Side-chain replacements in a minibinder against a YlbF family regulator

The target is a YlbF family regulator from an Oscillospiraceae bacterium.

Target sequence: MEIMELARELGNMLKKTDVMKRAQAAEAAFQADSALQADISEYNAQQQAISSTEDEAFRTAIKERIDSLYDKIIGYPAYVEYLRANEEVSRLMNDVNEEINFAITGEHSSCGGNCSSCGGCH

Starting binder sequence: MKRYERLIEEAEELVENGASREEVERFKEEAVRALSGKNALIASYYIDDMRDYAEVAQGKVEVLEEKREAARRLYGRALQKLENFLRKLD

Predicted starting complex, target first:
Amino acid sequence: MEIMELARELGNMLKKTDVMKRAQAAEAAFQADSALQADISEYNAQQQAISSTEDEAFRTAIKERIDSLYDKIIGYPAYVEYLRANEEVSRLMNDVNEEINFAITGEHSSCGGNCSSCGGCH
Amino acid sequence: MKRYERLIEEAEELVENGASREEVERFKEEAVRALSGKNALIASYYIDDMRDYAEVAQGKVEVLEEKREAARRLYGRALQKLENFLRKLD
């Protein structure tokens, strides 16, 4: 079996995992939440507006609006689930990569079980 | 006496009475007409925050419970920022 055939079969197996199914559902819910998407759209627009605005009072109002939008966005359940589901995908993909590296080198080179300093390793 | 004291009093009444999204939007239209140019735009940003916190406090937007619990306080904070801005215009 060639390397690229094995890679495709691995991808087909990953697609069937509960982790990937959760991520697909989370993505759908994230995109379907119209209030959340409207707030993200305004957040992005205000980031553009502040970069082209020099008036101090105007910049202050835009900055405070950006902060308020961010605080609201991180309070949506659909956003939190989207982030959590994607963290699980990252963990799965890191585990897959570690198994491949172990097969190549004979040694484990992952973050040693404590990943707070590595970001996303758990 | 003060140029914008009527607007401030109206904003205070909105927060005290727990105004709906539509009531805050009507207030925004009034504020924009009473102010001009840049000042109308700046005020509208603070009023947009008031509108959003009113909506969260009223359960019109689905959010985590801690955000809903904080929304009334944050509504009052947005009011204070609007008042500070309007009073500086003198």

All structures and binding effects described here are computed predictions, and none has been measured.

The first trial makes L74R in helix 4 of the starting binder, and predicted affinity falls. Leu74 only grazes the target's Asp71, whereas arginine forms a salt bridge with it. Elsewhere, binder Tyr46 loses its hydrogen bond to target Glu64 and binder Val61 leaves target Tyr76, which may outweigh the new charge pair.

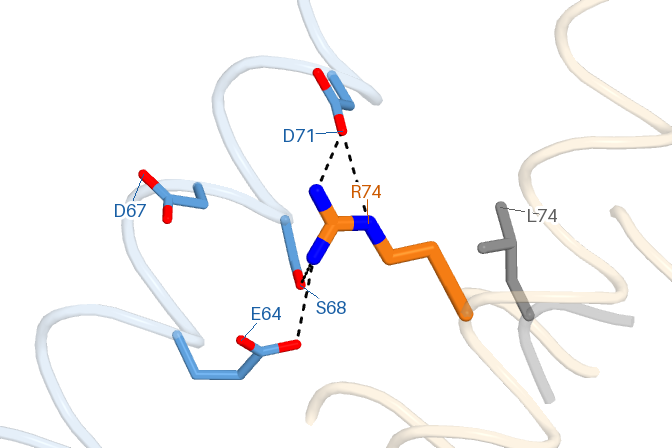
L74R beside target Ser68 and Asp71, with the old side chain gray, the new one orange and target residues blue. Throughout, dashed lines are the polar contacts of just the one model drawn; only those that persist from model to model count as bonds in the text.

D49L, in helix 3, brings a large predicted loss. Asp49 makes a salt bridge with target Arg65 and a hydrogen bond to target Ser68. Leucine can do neither, which may be why the variant cannot be placed reliably on the target.

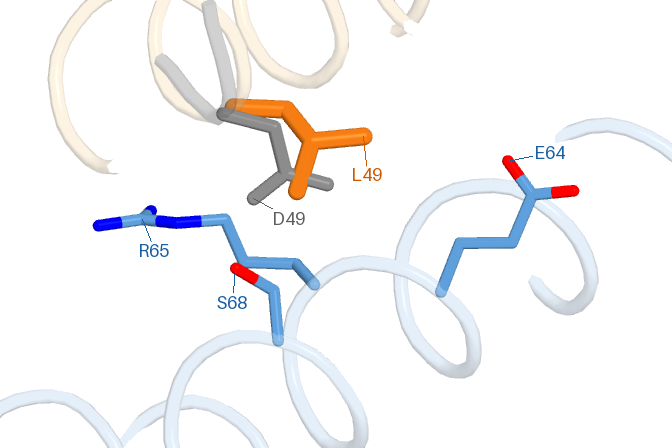
D49L near target Glu64, Arg65 and Ser68.

With I42F in helix 3 and L64N in the loop that follows, predicted affinity falls sharply. Ile42 rests against target Ala57 and Phe58, while Leu64 touches target Gly75 and shares a backbone hydrogen bond with it. The variant has no dependable binding geometry, and either added bulk at 42 or added polarity at 64 could be responsible.

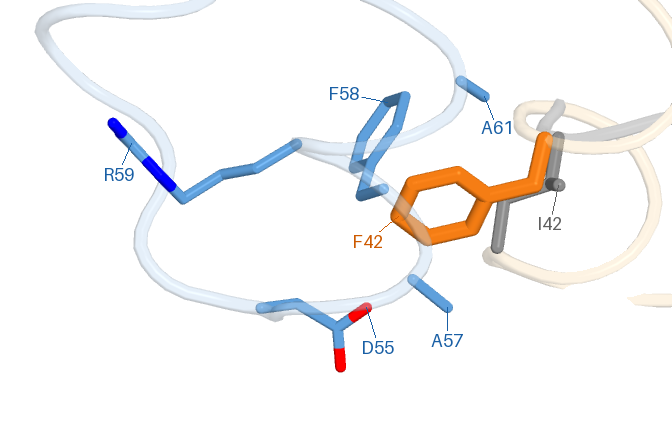
I42F overlaid on the earlier pose, near target Ala57, Phe58 and Ala61.

Combining I42M with D49E in helix 3 gives a variant that greatly underperforms in silico. Met42 keeps the contact with target Phe58 but trades Ala57 for Ala61. The longer Glu49 gives up aspartate's bonds to target Arg65 and Ser68 and approaches target Glu64. Repulsion between the acids is plausible, although the replacements are not tested separately.

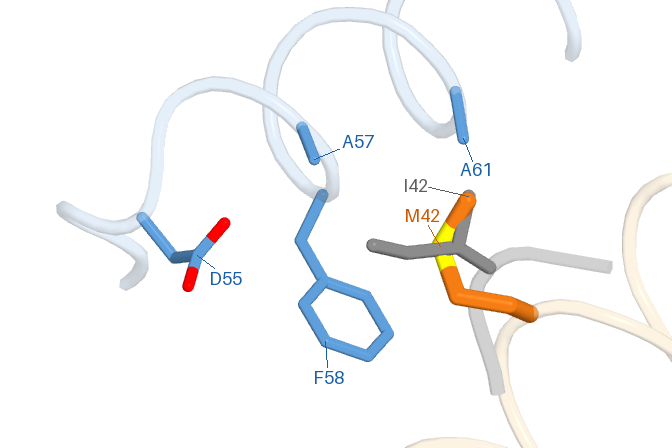
I42M beside target Ala57, Phe58 and Ala61.

D49N in helix 3 and K67T in helix 4 together yield a predicted gain, and this variant becomes the current lead. Asn49 exchanges the salt bridge to target Arg65 for a hydrogen bond and close packing, and still bonds to target Ser68. Thr67 stays against target Gly75 but lacks lysine's salt bridge to target Asp71. A neutral group of aspartate's size may suit a site near target Glu64, but neither replacement can be credited alone.

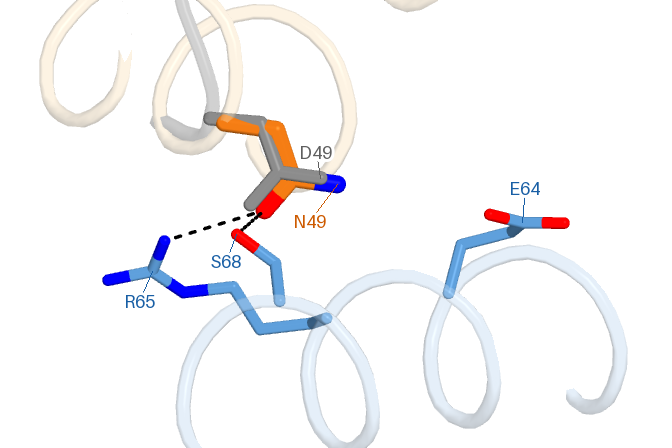
D49N among target Glu64, Arg65 and Ser68.

On this new background, K38F in helix 3 causes a large predicted loss. Lys38 lies against target Asp55 and Phe58 and pairs its charge with the aspartate. Phenylalanine cannot supply that salt bridge, a possible reason why the modelled complex becomes uncertain.

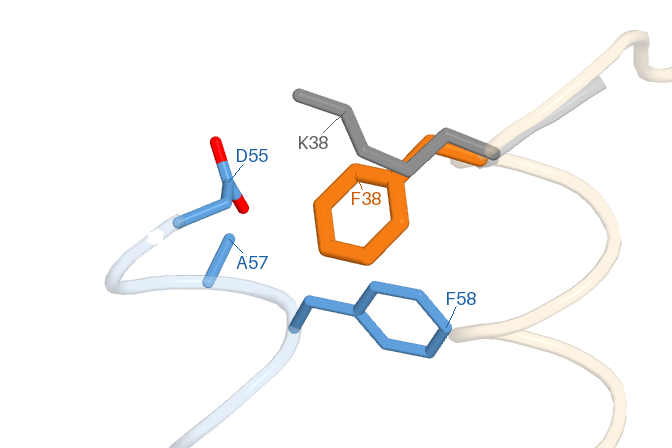
K38F overlaid on the earlier pose, near target Asp55 and Phe58.

The next trial makes L64I in the loop, and predicted affinity rises. Ile64 retains both the packing and the backbone hydrogen bond with target Gly75, and also reaches target Val80. Branching closer to the backbone seems to fit this nonpolar patch better. The current lead now carries D49N, L64I and K67T.

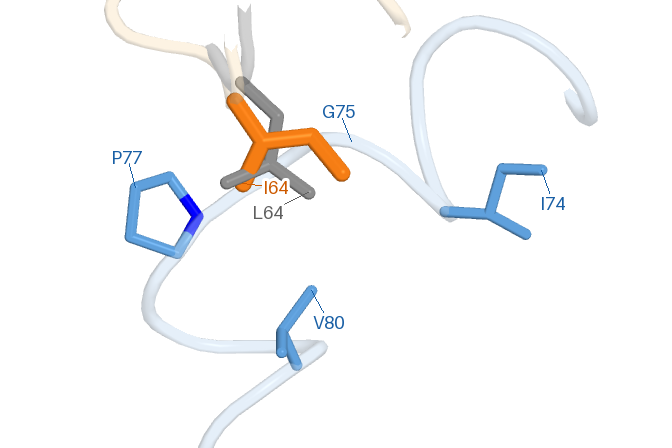
L64I beside target Gly75 and Val80.

L41F and D52N, both in helix 3, make predicted affinity fall steeply. Leu41 contacts target Phe58, and Asp52 forms salt bridges with target Arg65 and Lys72. No trustworthy arrangement emerges for the variant, so crowding at 41 and loss of charge at 52 both remain candidates.

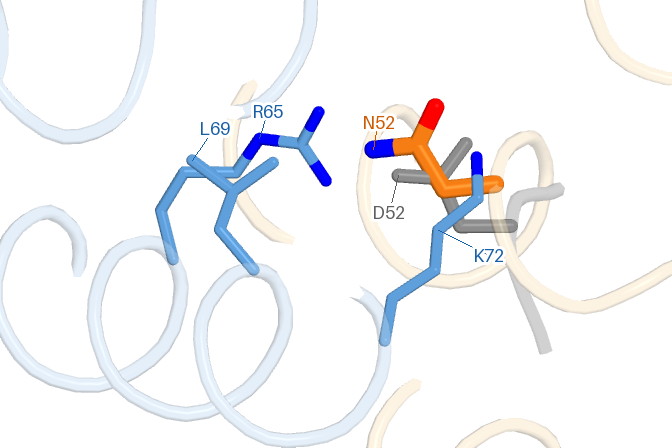
D52N overlaid on the earlier pose, near target Arg65 and Lys72.

Pairing D52Y in helix 3 with K81N in helix 4 produces a large predicted loss. Tyr52 still leans on target Lys72 but forms no salt bridge with it or with Arg65. Asn81 scarcely reaches target Glu64, the charge partner of Lys81. Binder Asp48 and Asn49 also lose packing against target Arg65. The missing charge pairs probably matter, in unknown proportions.

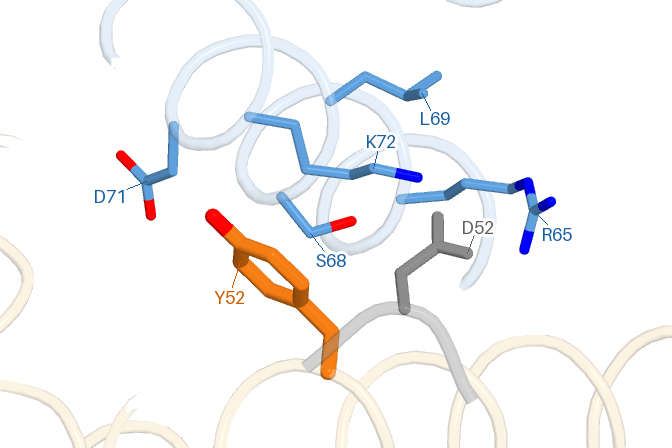
D52Y beside target Arg65 and Lys72.

With Y46R in helix 3, the binder underperforms in silico by a wide margin. The Tyr46 ring covers target Ala61 and Glu64. Arginine could in principle pair with that glutamate, yet the variant finds no convincing placement, suggesting that a flexible, charged chain substitutes poorly for the ring.

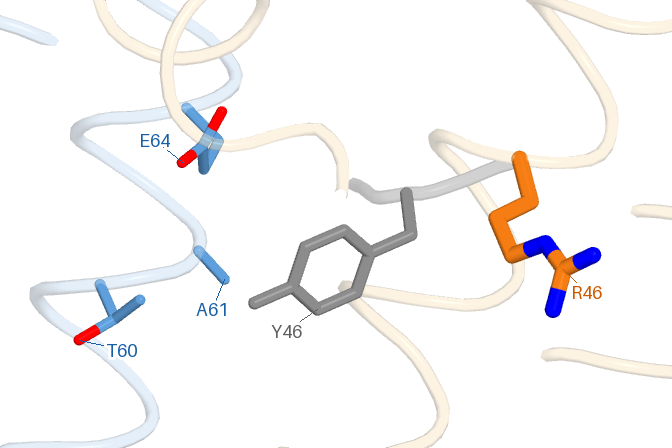
Y46R overlaid on the earlier pose, near target Ala61 and Glu64.

Y46W, at the same position, gives a large predicted loss. Tryptophan keeps the contacts with target Ala61 and Glu64 and adds Thr60, while binder Lys81 loses its packing against Glu64. These modest changes do not readily explain so large an effect.

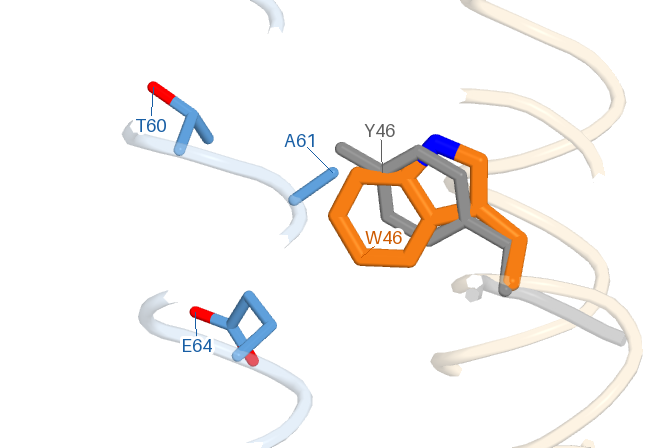
Y46W beside target Thr60, Ala61 and Glu64.

When D52Q is made alone in helix 3, predicted affinity falls sharply. Glutamine is longer than aspartate and has no charge to offer target Arg65 and Lys72. The variant's position on the target is unresolved, consistent with an anchoring role for the original salt bridges.

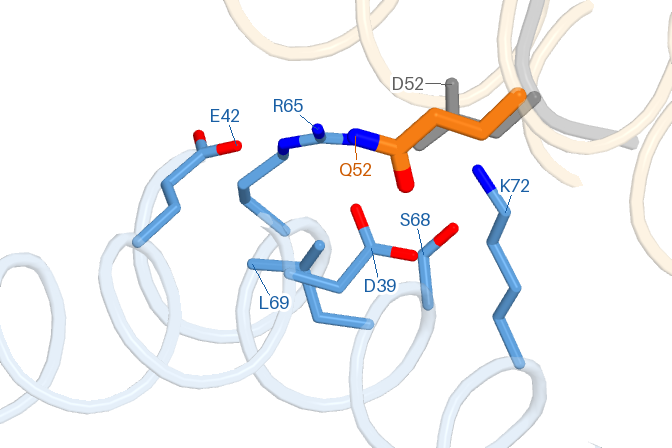
D52Q overlaid on the earlier pose, near target Arg65, Leu69 and Lys72.

D52E underperforms the current lead in silico, though less severely than D52Q. Glutamate preserves the salt bridges to target Arg65 and Lys72 but no longer packs against the lysine. Binder Asp48 also loses contact with target Arg65, as does binder Val61 with target Tyr76. Negative charge appears to matter at 52, with the shorter acid fitting better.

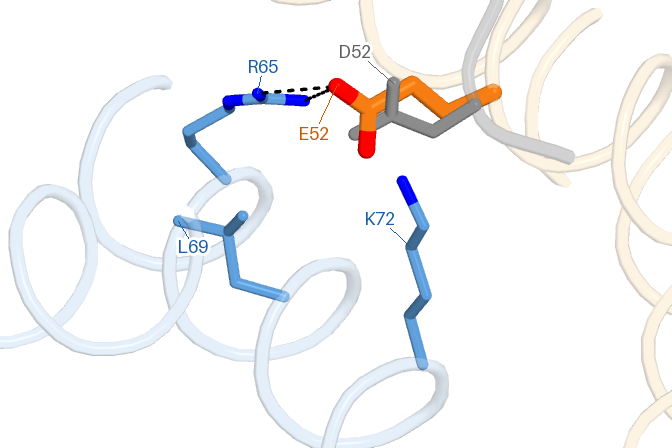
D52E beside target Arg65, Leu69 and Lys72.

Y53N in helix 3, together with V61L in the loop, leads to a large predicted loss. Tyr53 lies against target Ser68 and hydrogen-bonds to target Asp71, and Val61 nestles against target Lys72 and Tyr76. Asparagine may be too short or leucine too bulky, but the modelled complex is too uncertain to say.

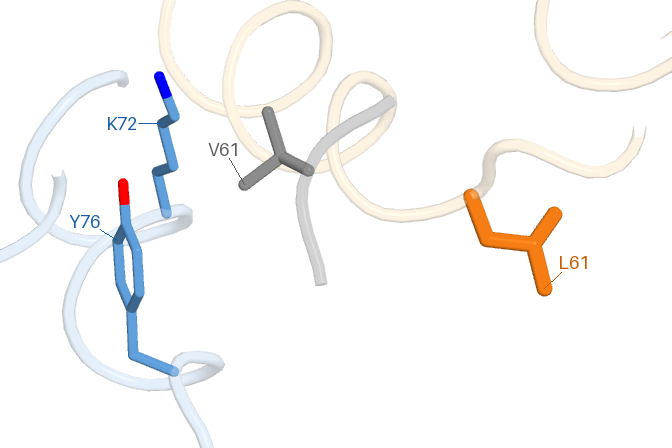
V61L overlaid on the earlier pose, near target Lys72 and Tyr76.

After N49F in helix 3, predicted affinity falls far below that of the current lead. Asn49 fits against target Arg65 and Ser68 and hydrogen-bonds to both. Phenylalanine, like leucine earlier, offers no polar group and yields no reliable binding mode, which suggests that this site needs a hydrogen-bonding side chain.

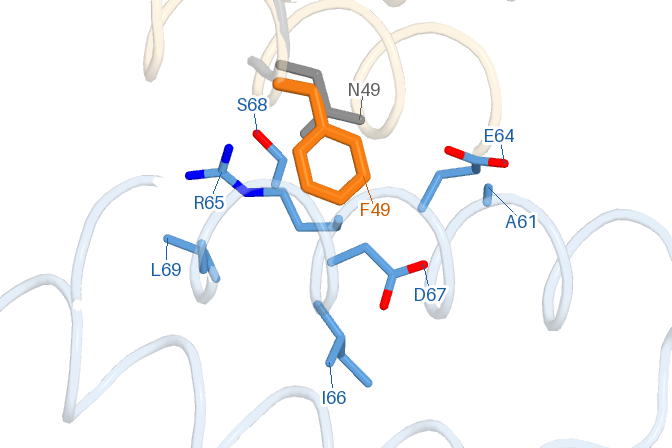
N49F overlaid on the earlier pose, near target Arg65 and Ser68.

R51Q and D52S, neighbours in helix 3, bring a large predicted loss. Replacing Arg51 removes a positive charge close to target Arg65, but serine gives up the salt bridges from Asp52 to target Arg65 and Lys72. The variant's placement is doubtful. The other trials at 52 point to the missing acid, although a cost from R51Q cannot be excluded.

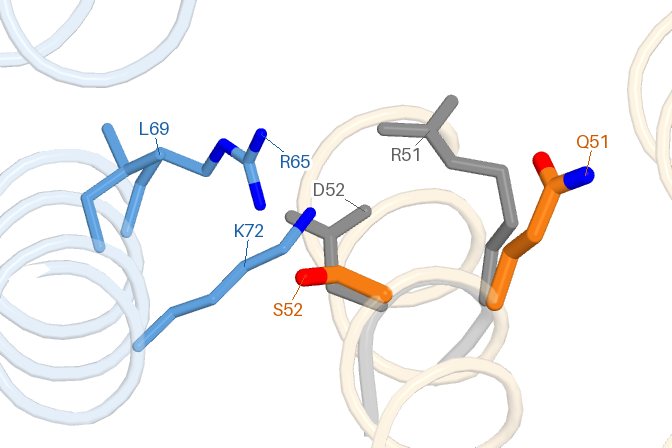
D52S and R51Q overlaid on the earlier pose, near target Arg65 and Lys72.

The best design overall carries D49N, L64I and K67T, and it greatly outperforms the starting binder in silico, with a confidently modelled interface.

Final binder sequence: MKRYERLIEEAEELVENGASREEVERFKEEAVRALSGKNALIASYYIDNMRDYAEVAQGKVEVIEETREAARRLYGRALQKLENFLRKLD

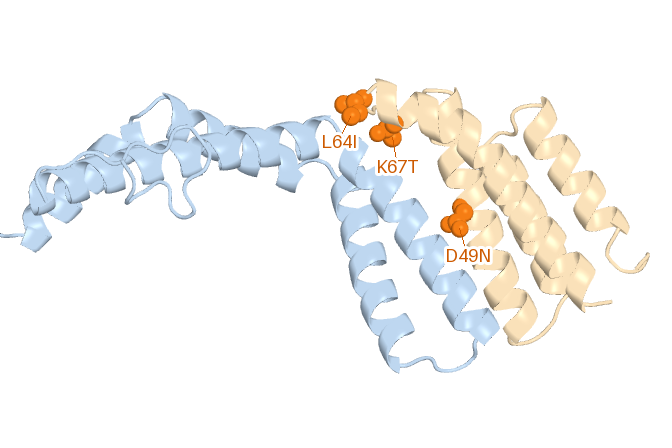
The whole final complex, with the target pale blue, the binder pale orange and side chains that differ from the start as orange spheres.

Against this target, the predictions favor a binder whose helix 3 matches a nonpolar patch and then a charged one. Binder Leu41, Ile42, Tyr45 and Tyr46 cover the surface around target Phe58 and Ala61, although Tyr45 is never varied. Further along, the preference is for a short polar side chain at binder position 49, asparagine in the best design, and for aspartate at 52 to bridge target Arg65 and Lys72. Binder lysines at 38 and 81 complement target Asp55 and Glu64. In the loop, isoleucine is favored at 64, where it keeps the backbone bond to target Gly75 and reaches Val80.

The predictions disfavor hydrophobic side chains at binder position 49, neutral or longer ones at 52, phenylalanine at 38, and arginine or tryptophan at 46. An added contact is no assurance of a predicted gain, as Arg74 and Trp46 show. The replacements that survive are compact and keep at least part of what the original residue contributes.